# Refining a minibinder against a DUF4304 domain-containing protein

The target was a DUF4304 domain-containing protein from Actinomycetota.

Target sequence: MQPLTAQDVFRATMRDEIAPALRELGFKGSGQVYLLPSETHWAMLSFQKSASSDAAGVRFAVNFDVTTKQEWDHRRRAFGAPARPSPSWLSRGSIADQPWPGGGWMQHWWHLRINEAVRPLVDDVLSRIEHEALPAMRASMAKPSG

Starting binder sequence: SLEFLENMSKKDLKKLYKVFFSEQEKIKEKQKKFQKKEKKKKKKAKKGDKKKLEEDDELLYILRQLRRATYERFRAVEKEQQ

Predicted complex (target, then binder):
Amino acid sequence: MQPLTAQDVFRATMRDEIAPALRELGFKGSGQVYLLPSETHWAMLSFQKSASSDAAGVRFAVNFDVTTKQEWDHRRRAFGAPARPSPSWLSRGSIADQPWPGGGWMQHWWHLRINEAVRPLVDDVLSRIEHEALPAMRASMAKPSG
Amino acid sequence: SLEFLENMSKKDLKKLYKVFFSEQEKIKEKQKKFQKKEKKKKKKAKKGDKKKLEEDDELLYILRQLRRATYERFRAVEKEQQ
């Protein structure tokens, strides 16, 4: 069975593979935006799809951020942020590649390509979410607001 | 370095934040228009267009860091005034 485009495969992979696994990890959401429910914090993980994506391949990164709801309410009053956070406002953190030898650092980008097996990619994405993003998010959620 | 934020007033920090936010939204809108156009083609995008869009992804990452640092400095100044 041939998938129609890499964009179609990405959508199906998110729906059928990644989202259910994220829900097993405690996230709520669908599509490209997921939250860890909390009475005191907004904790968001989102999938940033590169505009360079096309029918042959989808390039994407994973971003995340945590803030207290008290701090969020202040951003709403001071800067007009929406009542419910969006990735535009709550995505400072990112799963990242190792630092360059020159001391820089970069977002990690996954490449889902048509005609390649998606399972290794799915496994890698979920492993890095579970072992890199989620611990950082939970550590931030354990701290009181400043 | 973000040391330039340390001497800015609360008013100027708010203006700067809005500048960074506006630039972010311009890039996102450009990317959205490109993706809509490429979706209709259902074909592989040109190599040069891809490189330019990937450079915009890097710029979006930088803008997120700058916006957060500016917000944090604004809050620090605000707390000092309370």
């Amino acid at each position: 069975m041939q998938p129609l485009t890499a964009q179609d495969v990405f959508r199906a992979t998110m729906r059928d593979e990644i989202a259910p696994a994220l829900r097993e990890l405690g996230f709520k959401g669908s599509g490209q935006v997921y939250l860890l429910p909390s009475e005191t914090h907004w904790a968001m993980l989102s999938f940033q799809k590169s505009a360079s994506s096309d029918a042959a391949g989808v390039r994407f990164a994973v971003n995340f951020d945590v803030t207290t709801k008290q701090e969020w309410d202040h951003r709403r009053r001071a800067f007009g942020a929406p009542a419910r956070p969006s990735p535009s406002w709550l995505s400072r953190g990112s799963i990242a590649d190792q630092p360059w030898p020159g001391g820089g650092w970069m977002q990690h980008w996954w490449h889902l390509r048509i005609n390649e097996a998606v399972r290794p990619l799915v496994d890698d994405v979920l492993s890095r979410i579970e072992h890199e993003a989620l611990p950082a998010m939970r550590a931030s959620m354990a701290k009181p607001s400043g | 370095s973000l040391e330039f934020l340390e001497n800015m007033s609360k008013k100027d920090l708010k203006k700067l934040y809005k500048v960074f936010f506006s630039e972010q939204e311009k890039i996102k809108e450009k990317q959205k228009k490109f993706q809509k156009k490429e979706k209709k083609k259902k074909k592989k995008a040109k190599k040069g267009d891809k490189k330019k869009l990937e450079e915009d992804d890097e710029l979006l990452y930088i803008l997120r860091q700058l916006r957060r640092a500016t917000y944090e400095r604004f809050r620090a100044v605000e707390k000092e005034q309370q």

All structures, and all judgments of whether an edit strengthened, weakened or preserved binding, were computed rather than measured.

## Along the binder's second and third helices

Trial 1 made K50->R and E78->Q at opposite ends of the binder's third helix. K50 had touched target S52 and formed a salt bridge with target D54, while E78 had hydrogen-bonded to target H74. Predicted binding was essentially unchanged, so the starting design remained the running best. R50 kept only the S52 contact and Q78 had no lasting partner, suggesting that both polar links were dispensable.

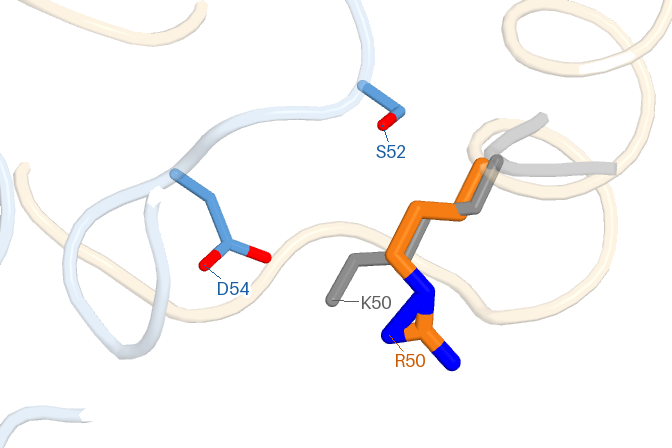
Binder edit K50->R beside target S52 and D54, with the old side chain gray, the new one orange and target residues blue. Throughout, dashed lines are the polar contacts of just the one model drawn; the description keeps to bonds found in a majority of the models.

Trial 2 combined Q31->D, in the second helix against target A51, with R68->H in the third. R68 had formed a salt bridge with target D65 but lay near the target's positive R75 and R92. The pair was predicted to boost binding and became the running best. D31 still touched A51, and H68 rested against R92 without the salt bridge. Relief of charge repulsion may have outweighed that loss, though neither edit was tested alone.

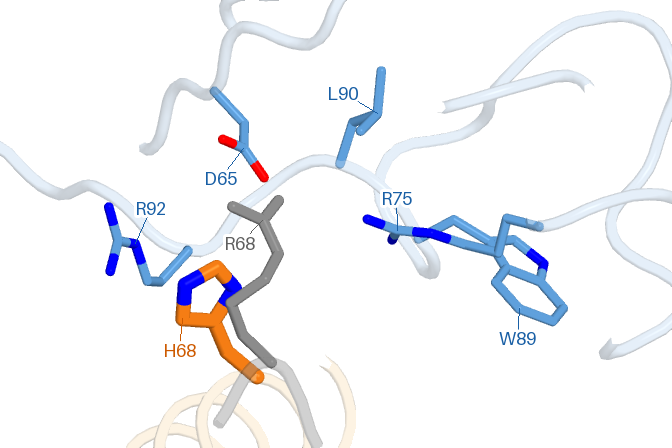
Binder edit R68->H among target D65, R75 and R92.

Trial 3 placed aromatic rings on the third helix with E58->F and L60->F. E58 had touched target M106, whereas L60 had no consistent partner. The edits were predicted to be neutral and were set aside. F58 lay against target W100 and M106, and F60 grazed target Q48, so extra hydrophobic contact was apparently not enough to help.

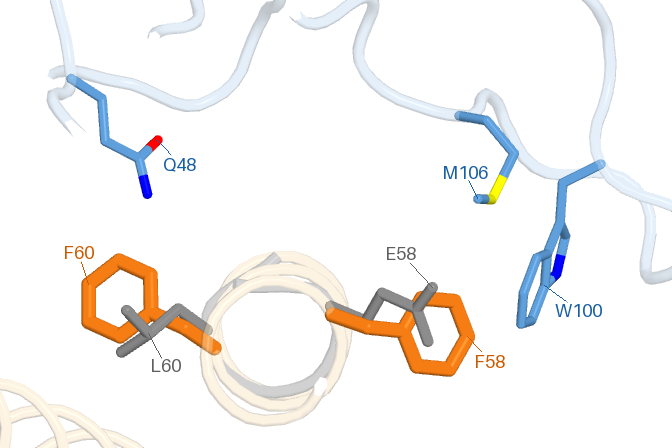
Binder edits E58->F and L60->F near target Q48, W100 and M106.

In trial 4, R64->E reversed the charge of a residue that had touched target S91 and bonded to its backbone, and F74->L replaced a ring lying against target F79. The design was level with the running best by the score. E64 still touched S91 without the hydrogen bond, and L74 still met F79, where an aliphatic side chain seemed adequate.

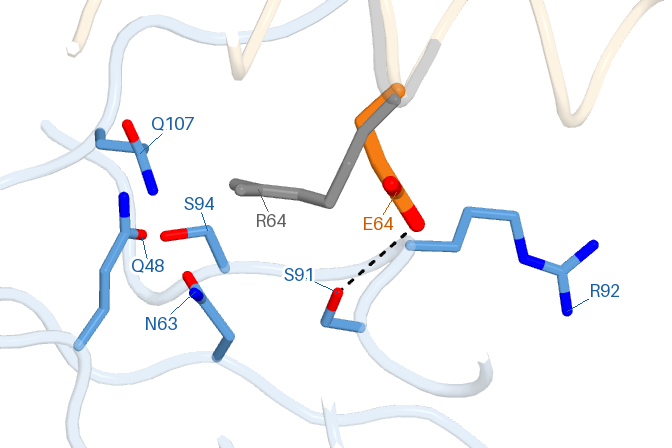
Binder edit R64->E with target N63, S91, R92 and S94.

## Around target A51 and W89

Trial 5 tried Q35->M and Q65->K. Q35, in the second helix, had touched target A51 and hydrogen-bonded to target Q7 and the backbone of A51 and S53; Q65 had bonded to the backbone of target R92. Predicted binding stayed about the same. M35 kept only the packing on A51, while K65 formed a salt bridge with target D97, so gains and losses may have cancelled.

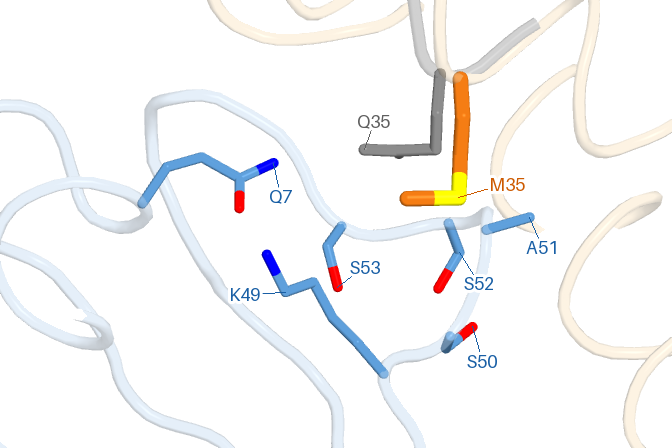
Binder edit Q35->M beside target Q7, A51 and S53.

Trial 6 shortened the same hydrogen-bonding glutamine with Q35->T and added F21->M, where the binder's ring had leaned on target W89. The score did not separate this design from the running best. T35 retained a bond to the backbone of target A51, and M21 still met W89; each probably preserved enough of its predecessor's role.

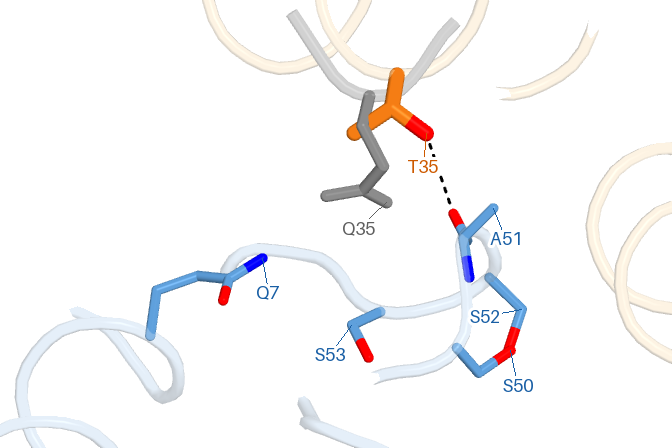
Binder edit Q35->T beside target Q7, A51 and S53.

Trial 7 made F21->L and D31->N, at positions touching target W89 and A51 respectively. The pair was predicted to be neutral. Both contacts survived, which suggested that position 21 did not need an aromatic ring and position 31 did not need a negative charge.

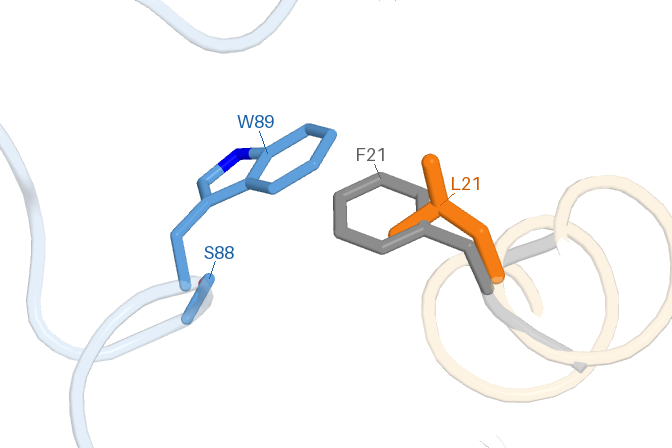
Binder edit F21->L next to target S88 and W89.

## From target H74 and F79 to the S50 loop

Trial 8 introduced F74->Y and R75->A. Binder F74 had touched target F79, and binder R75 had made a salt bridge to target E71 and a hydrogen bond to target H74. Predicted binding held steady. Y74 reached both H74 and F79, while A75 only brushed E71. Either the arginine contributed little or the tyrosine made up for it.

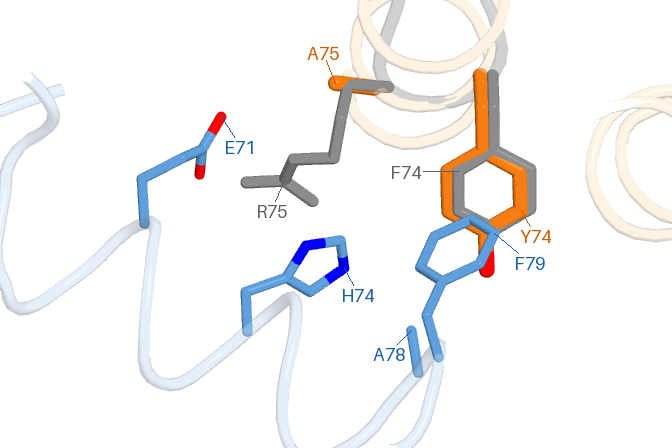
Binder edits F74->Y and R75->A with target E71, H74 and F79.

Trial 9 paired K14->R with D57->N. K14 had bonded to the backbone of target A78 and touched target F79. D57, in the third helix, had engaged the target through a hydrogen bond to S50, packing on S50 and W109, and a salt bridge to R59. The edits were predicted to be neutral. R14 mirrored the lysine, and N57 lost the salt bridge but kept the S50 bond and W109 contact. New bonds from binder E54 to target S50 and S52 may have compensated.

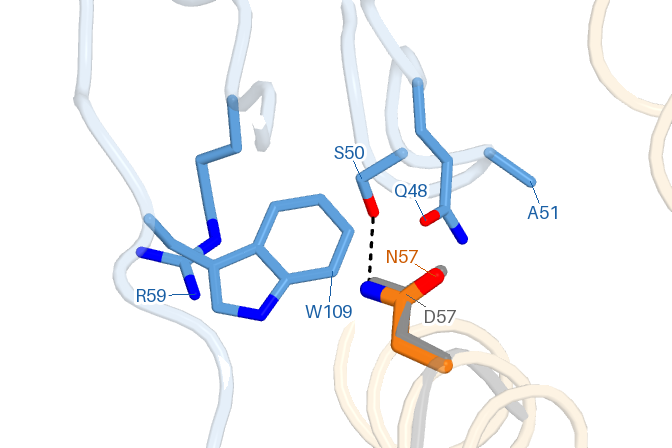
Binder edit D57->N among target S50, R59 and W109.

Trial 10 made E25->Q, at a residue that had skimmed target S88, and K44->V, in the binder loop against target A56. The result was comparable to the running best by the score. Q25 still skimmed S88 and V44 still touched A56, a nonpolar contact that presumably had no use for lysine's charge.

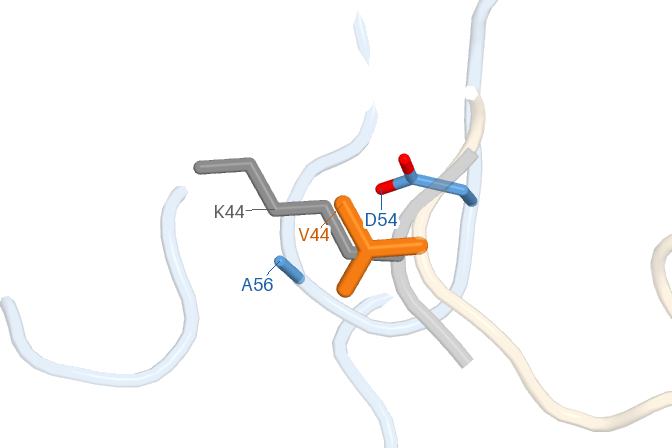
Binder edit K44->V near target D54 and A56.

Trial 11 tested D57->I, at the aspartate facing target S50, R59 and W109, together with F74->V, at the ring against target F79. Predicted binding was sharply reduced, and the design was discarded. The binder could not be placed reliably, leaving no contacts to interpret. Isoleucine's side chain cannot hydrogen-bond, and both new residues are beta-branched and less suited to helices, so either edit could have contributed.

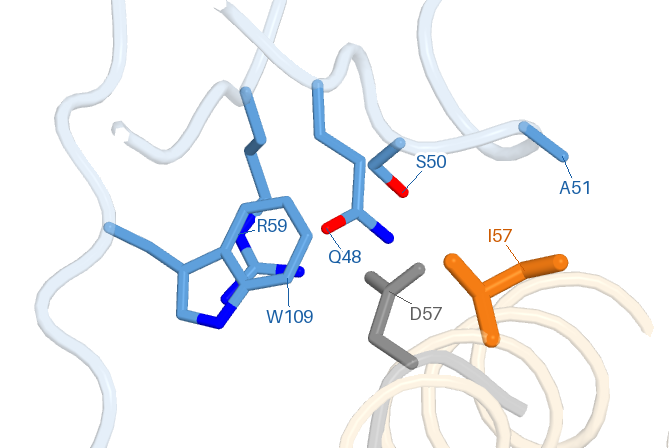
Binder edit D57->I with target S50, R59 and W109.

Trial 12 made K50->P and D57->P in the third helix. K50 had paired with target D54, and D57 with target S50 and R59. The design was far inferior by the score. P50 had no stable partner, P57 touched only target W109, and the binder's K44 and A45 lost contacts with target A56 and D54. Proline lacks the backbone hydrogen that helices rely on, so distortion probably compounded the lost polar bonds.

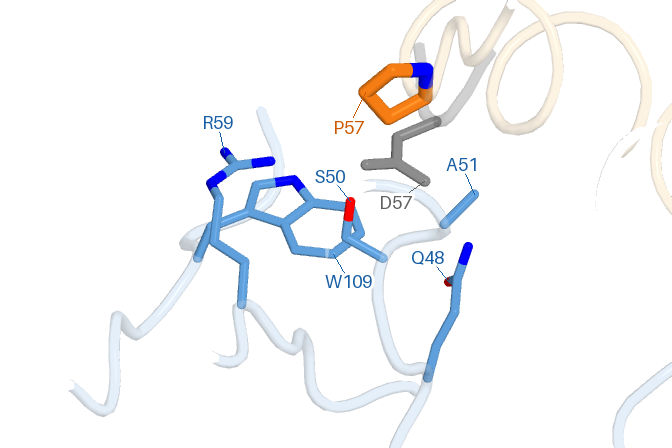
Binder edit D57->P with target S50, R59 and W109.

## Near target D54 and S88

Trial 13 revisited K50->R, at the salt bridge to target D54, alongside R67->H. R67 had bonded to the backbone of target S88 while sitting near the like-charged target R75. Predicted binding was effectively unchanged, and the trial 2 design stayed the running best. R50 kept the salt bridge this time, and H67 settled against target W89, perhaps an even trade for the hydrogen bond.

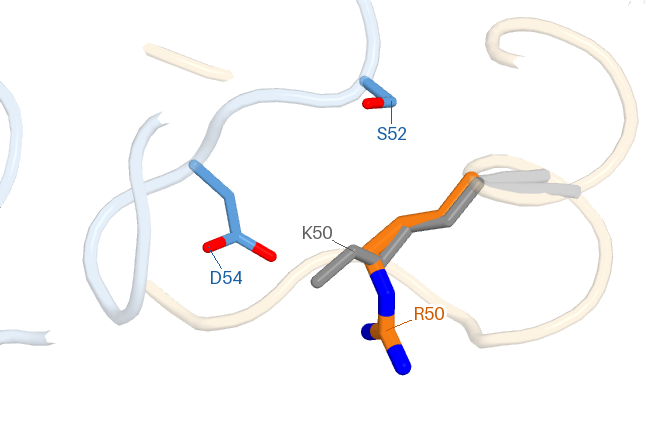
Binder edit K50->R beside target S52 and D54.

Trial 14 combined E25->A, at the glancing contact with target S88, and A45->S, at a loop residue that had touched target D54 and bonded to it through its own backbone. The pair was predicted to be neutral. A25 fell out of steady contact, while S45 kept both interactions, likely because a backbone bond can survive a small side-chain change.

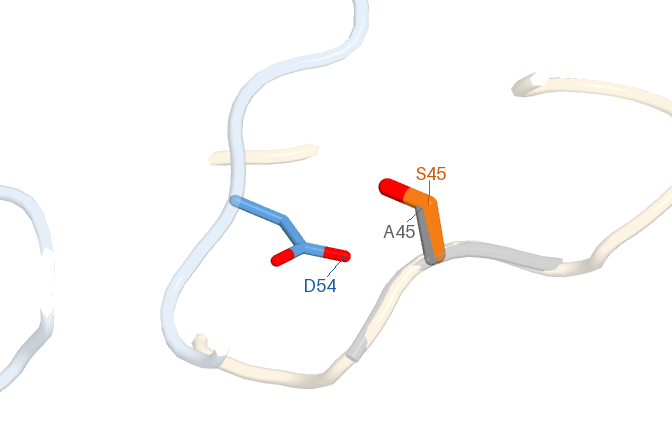
Binder edit A45->S next to target D54.

Trial 15 made Q35->L and R67->Q, replacing residues that had bonded to target Q7, A51 and S53, and to target S88, respectively. The design roughly matched the running best by the score. L35 merely touched A51, Q67 had no regular partner, and binder K44 and A45 let go of target A56 and D54. The contacts did not explain why these losses cost so little.

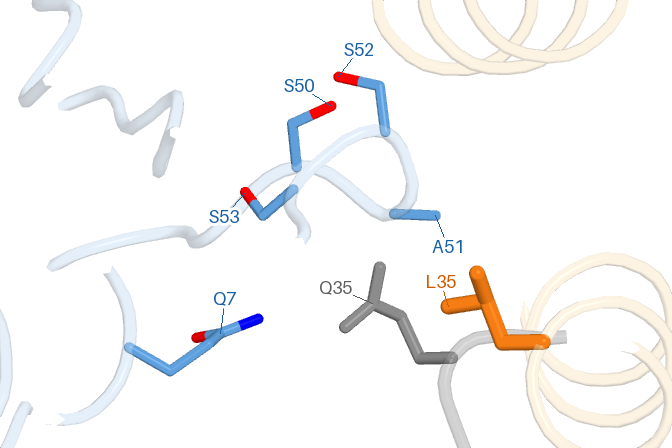
Binder edit Q35->L beside target Q7, A51 and S53.

## The middle of the binder's third helix

Trial 16 replaced two tyrosines through Y17->I and Y61->N. Y17 had lain against target F79 and W89, and Y61 against target M106 and Q107. Predicted binding was preserved. I17 kept F79, while N61 kept Q107 and bonded to the backbone of target W105, which may have offset the lost aromatic surface.

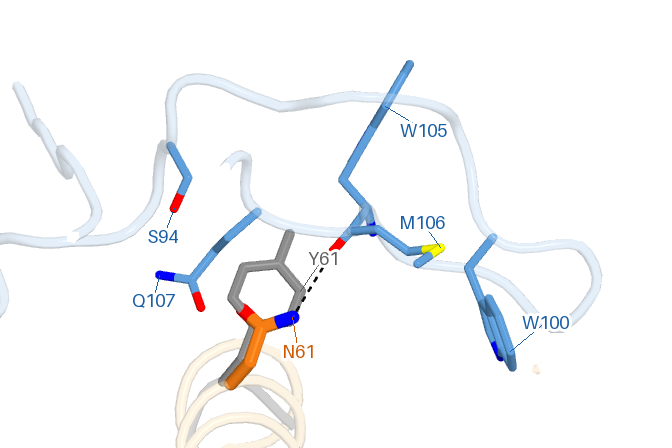
Binder edit Y61->N near target W105, M106 and Q107.

Trial 17 joined L60->I, at a position without a consistent partner, to Q65->K, at the bond to the backbone of target R92. The edits were predicted to be neutral. I60 remained unengaged, and K65 kept the bond while adding a salt bridge to target D97. As in trial 5, that bridge brought no evident gain, possibly because pairing charges means giving up their contact with water.

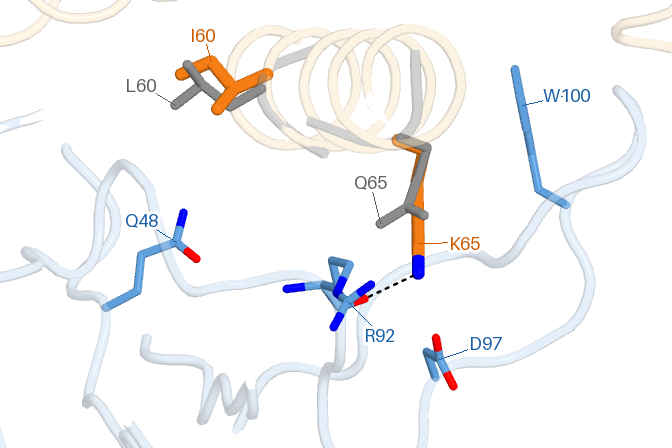
Binder edits Q65->K and L60->I with target Q48, R92, D97 and W100.

## Facing target A51 and S52

Trial 18 made L53->P, where the third helix had rested on target A51 and S52, and H68->R, restoring the original residue beside target R92. The pair was predicted to diminish binding greatly and was dropped. P53 kept its partners, but binder K44 and A45 lost target A56 and D54, and R68 again put positive charge near R92. Helix distortion, repulsion or both could have been responsible.

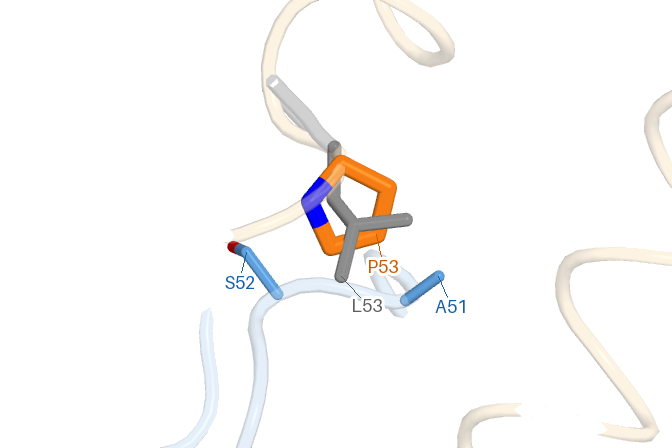
Binder edit L53->P against target A51 and S52.

Trial 19 tried E38->V, at a second-helix residue with no lasting target contact, and L53->A, at the leucine on target A51 and S52. Predicted binding was improved, and this design became the running best. V38 touched target D54 and A53 kept the leucine's partners, while binder K39 and E54 gained contact with target Q7 and S52 respectively. Removing a negative charge near D54 may have helped, as may a small, helix-friendly alanine allowing a closer fit; the effects were not separated.

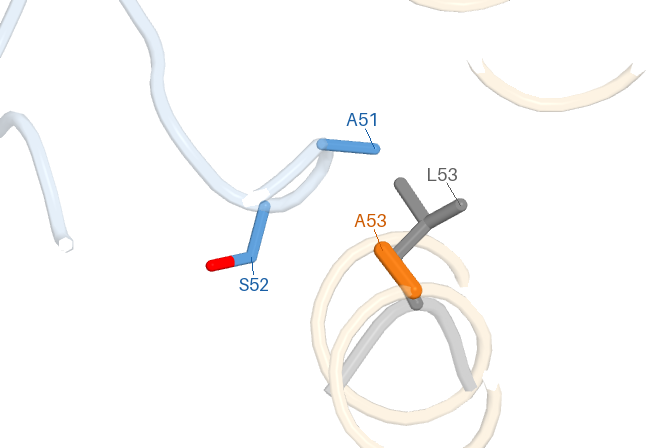
Binder edit L53->A against target A51 and S52.

## The whole interface

The best design overall came from trial 19 and carried Q31->D, E38->V, L53->A and R68->H. It was far superior to the starting design by the score, and its interface was predicted with confidence.

Final binder sequence: SLEFLENMSKKDLKKLYKVFFSEQEKIKEKDKKFQKKVKKKKKKAKKGDKKKAEEDDELLYILRQLRHATYERFRAVEKEQQ

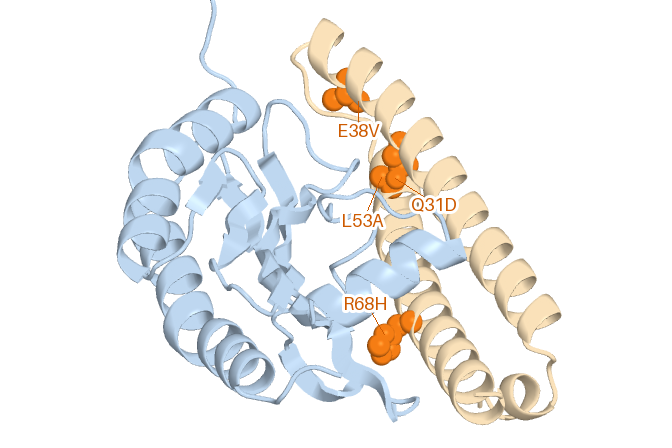
The final complex, with the target pale blue, the binder pale orange and side chains that differ from the start as orange spheres.

The predictions favored a binder that fitted closely around the target loop from S50 to A56. That meant a small residue at binder position 53 together with a nonpolar one at 38, and a hydrogen-bonding aspartate or asparagine at 57, facing target S50 and W109. Binder Q35, K44, A45 and K50 also lined this loop, although each could be replaced with little predicted effect. Beside target R92, the predictions favored histidine over arginine at binder position 68, a change that arrived together with aspartate at 31, where asparagine served about as well.

Binder Y17, F21, Y71 and F74 covered the target's aromatic F79 and W89. Hydrophobic side chains suited this patch, with isoleucine tolerated at 17, leucine or methionine at 21, and leucine or tyrosine at 74; position 71 was never varied. Polar contacts from binder positions 64, 65, 67 and 75 appeared exchangeable, and added aromatic bulk at 58 and 60 offered no predicted advantage.

The predictions argued against prolines early in the binder's third helix, present in the designs edited at 50 and 57 or at 53, and against isoleucine at 57 combined with valine at 74. More tentatively, they favored keeping like charges away from target D54 and R92. Every trial changed two residues, so each preference for a single position remained an inference.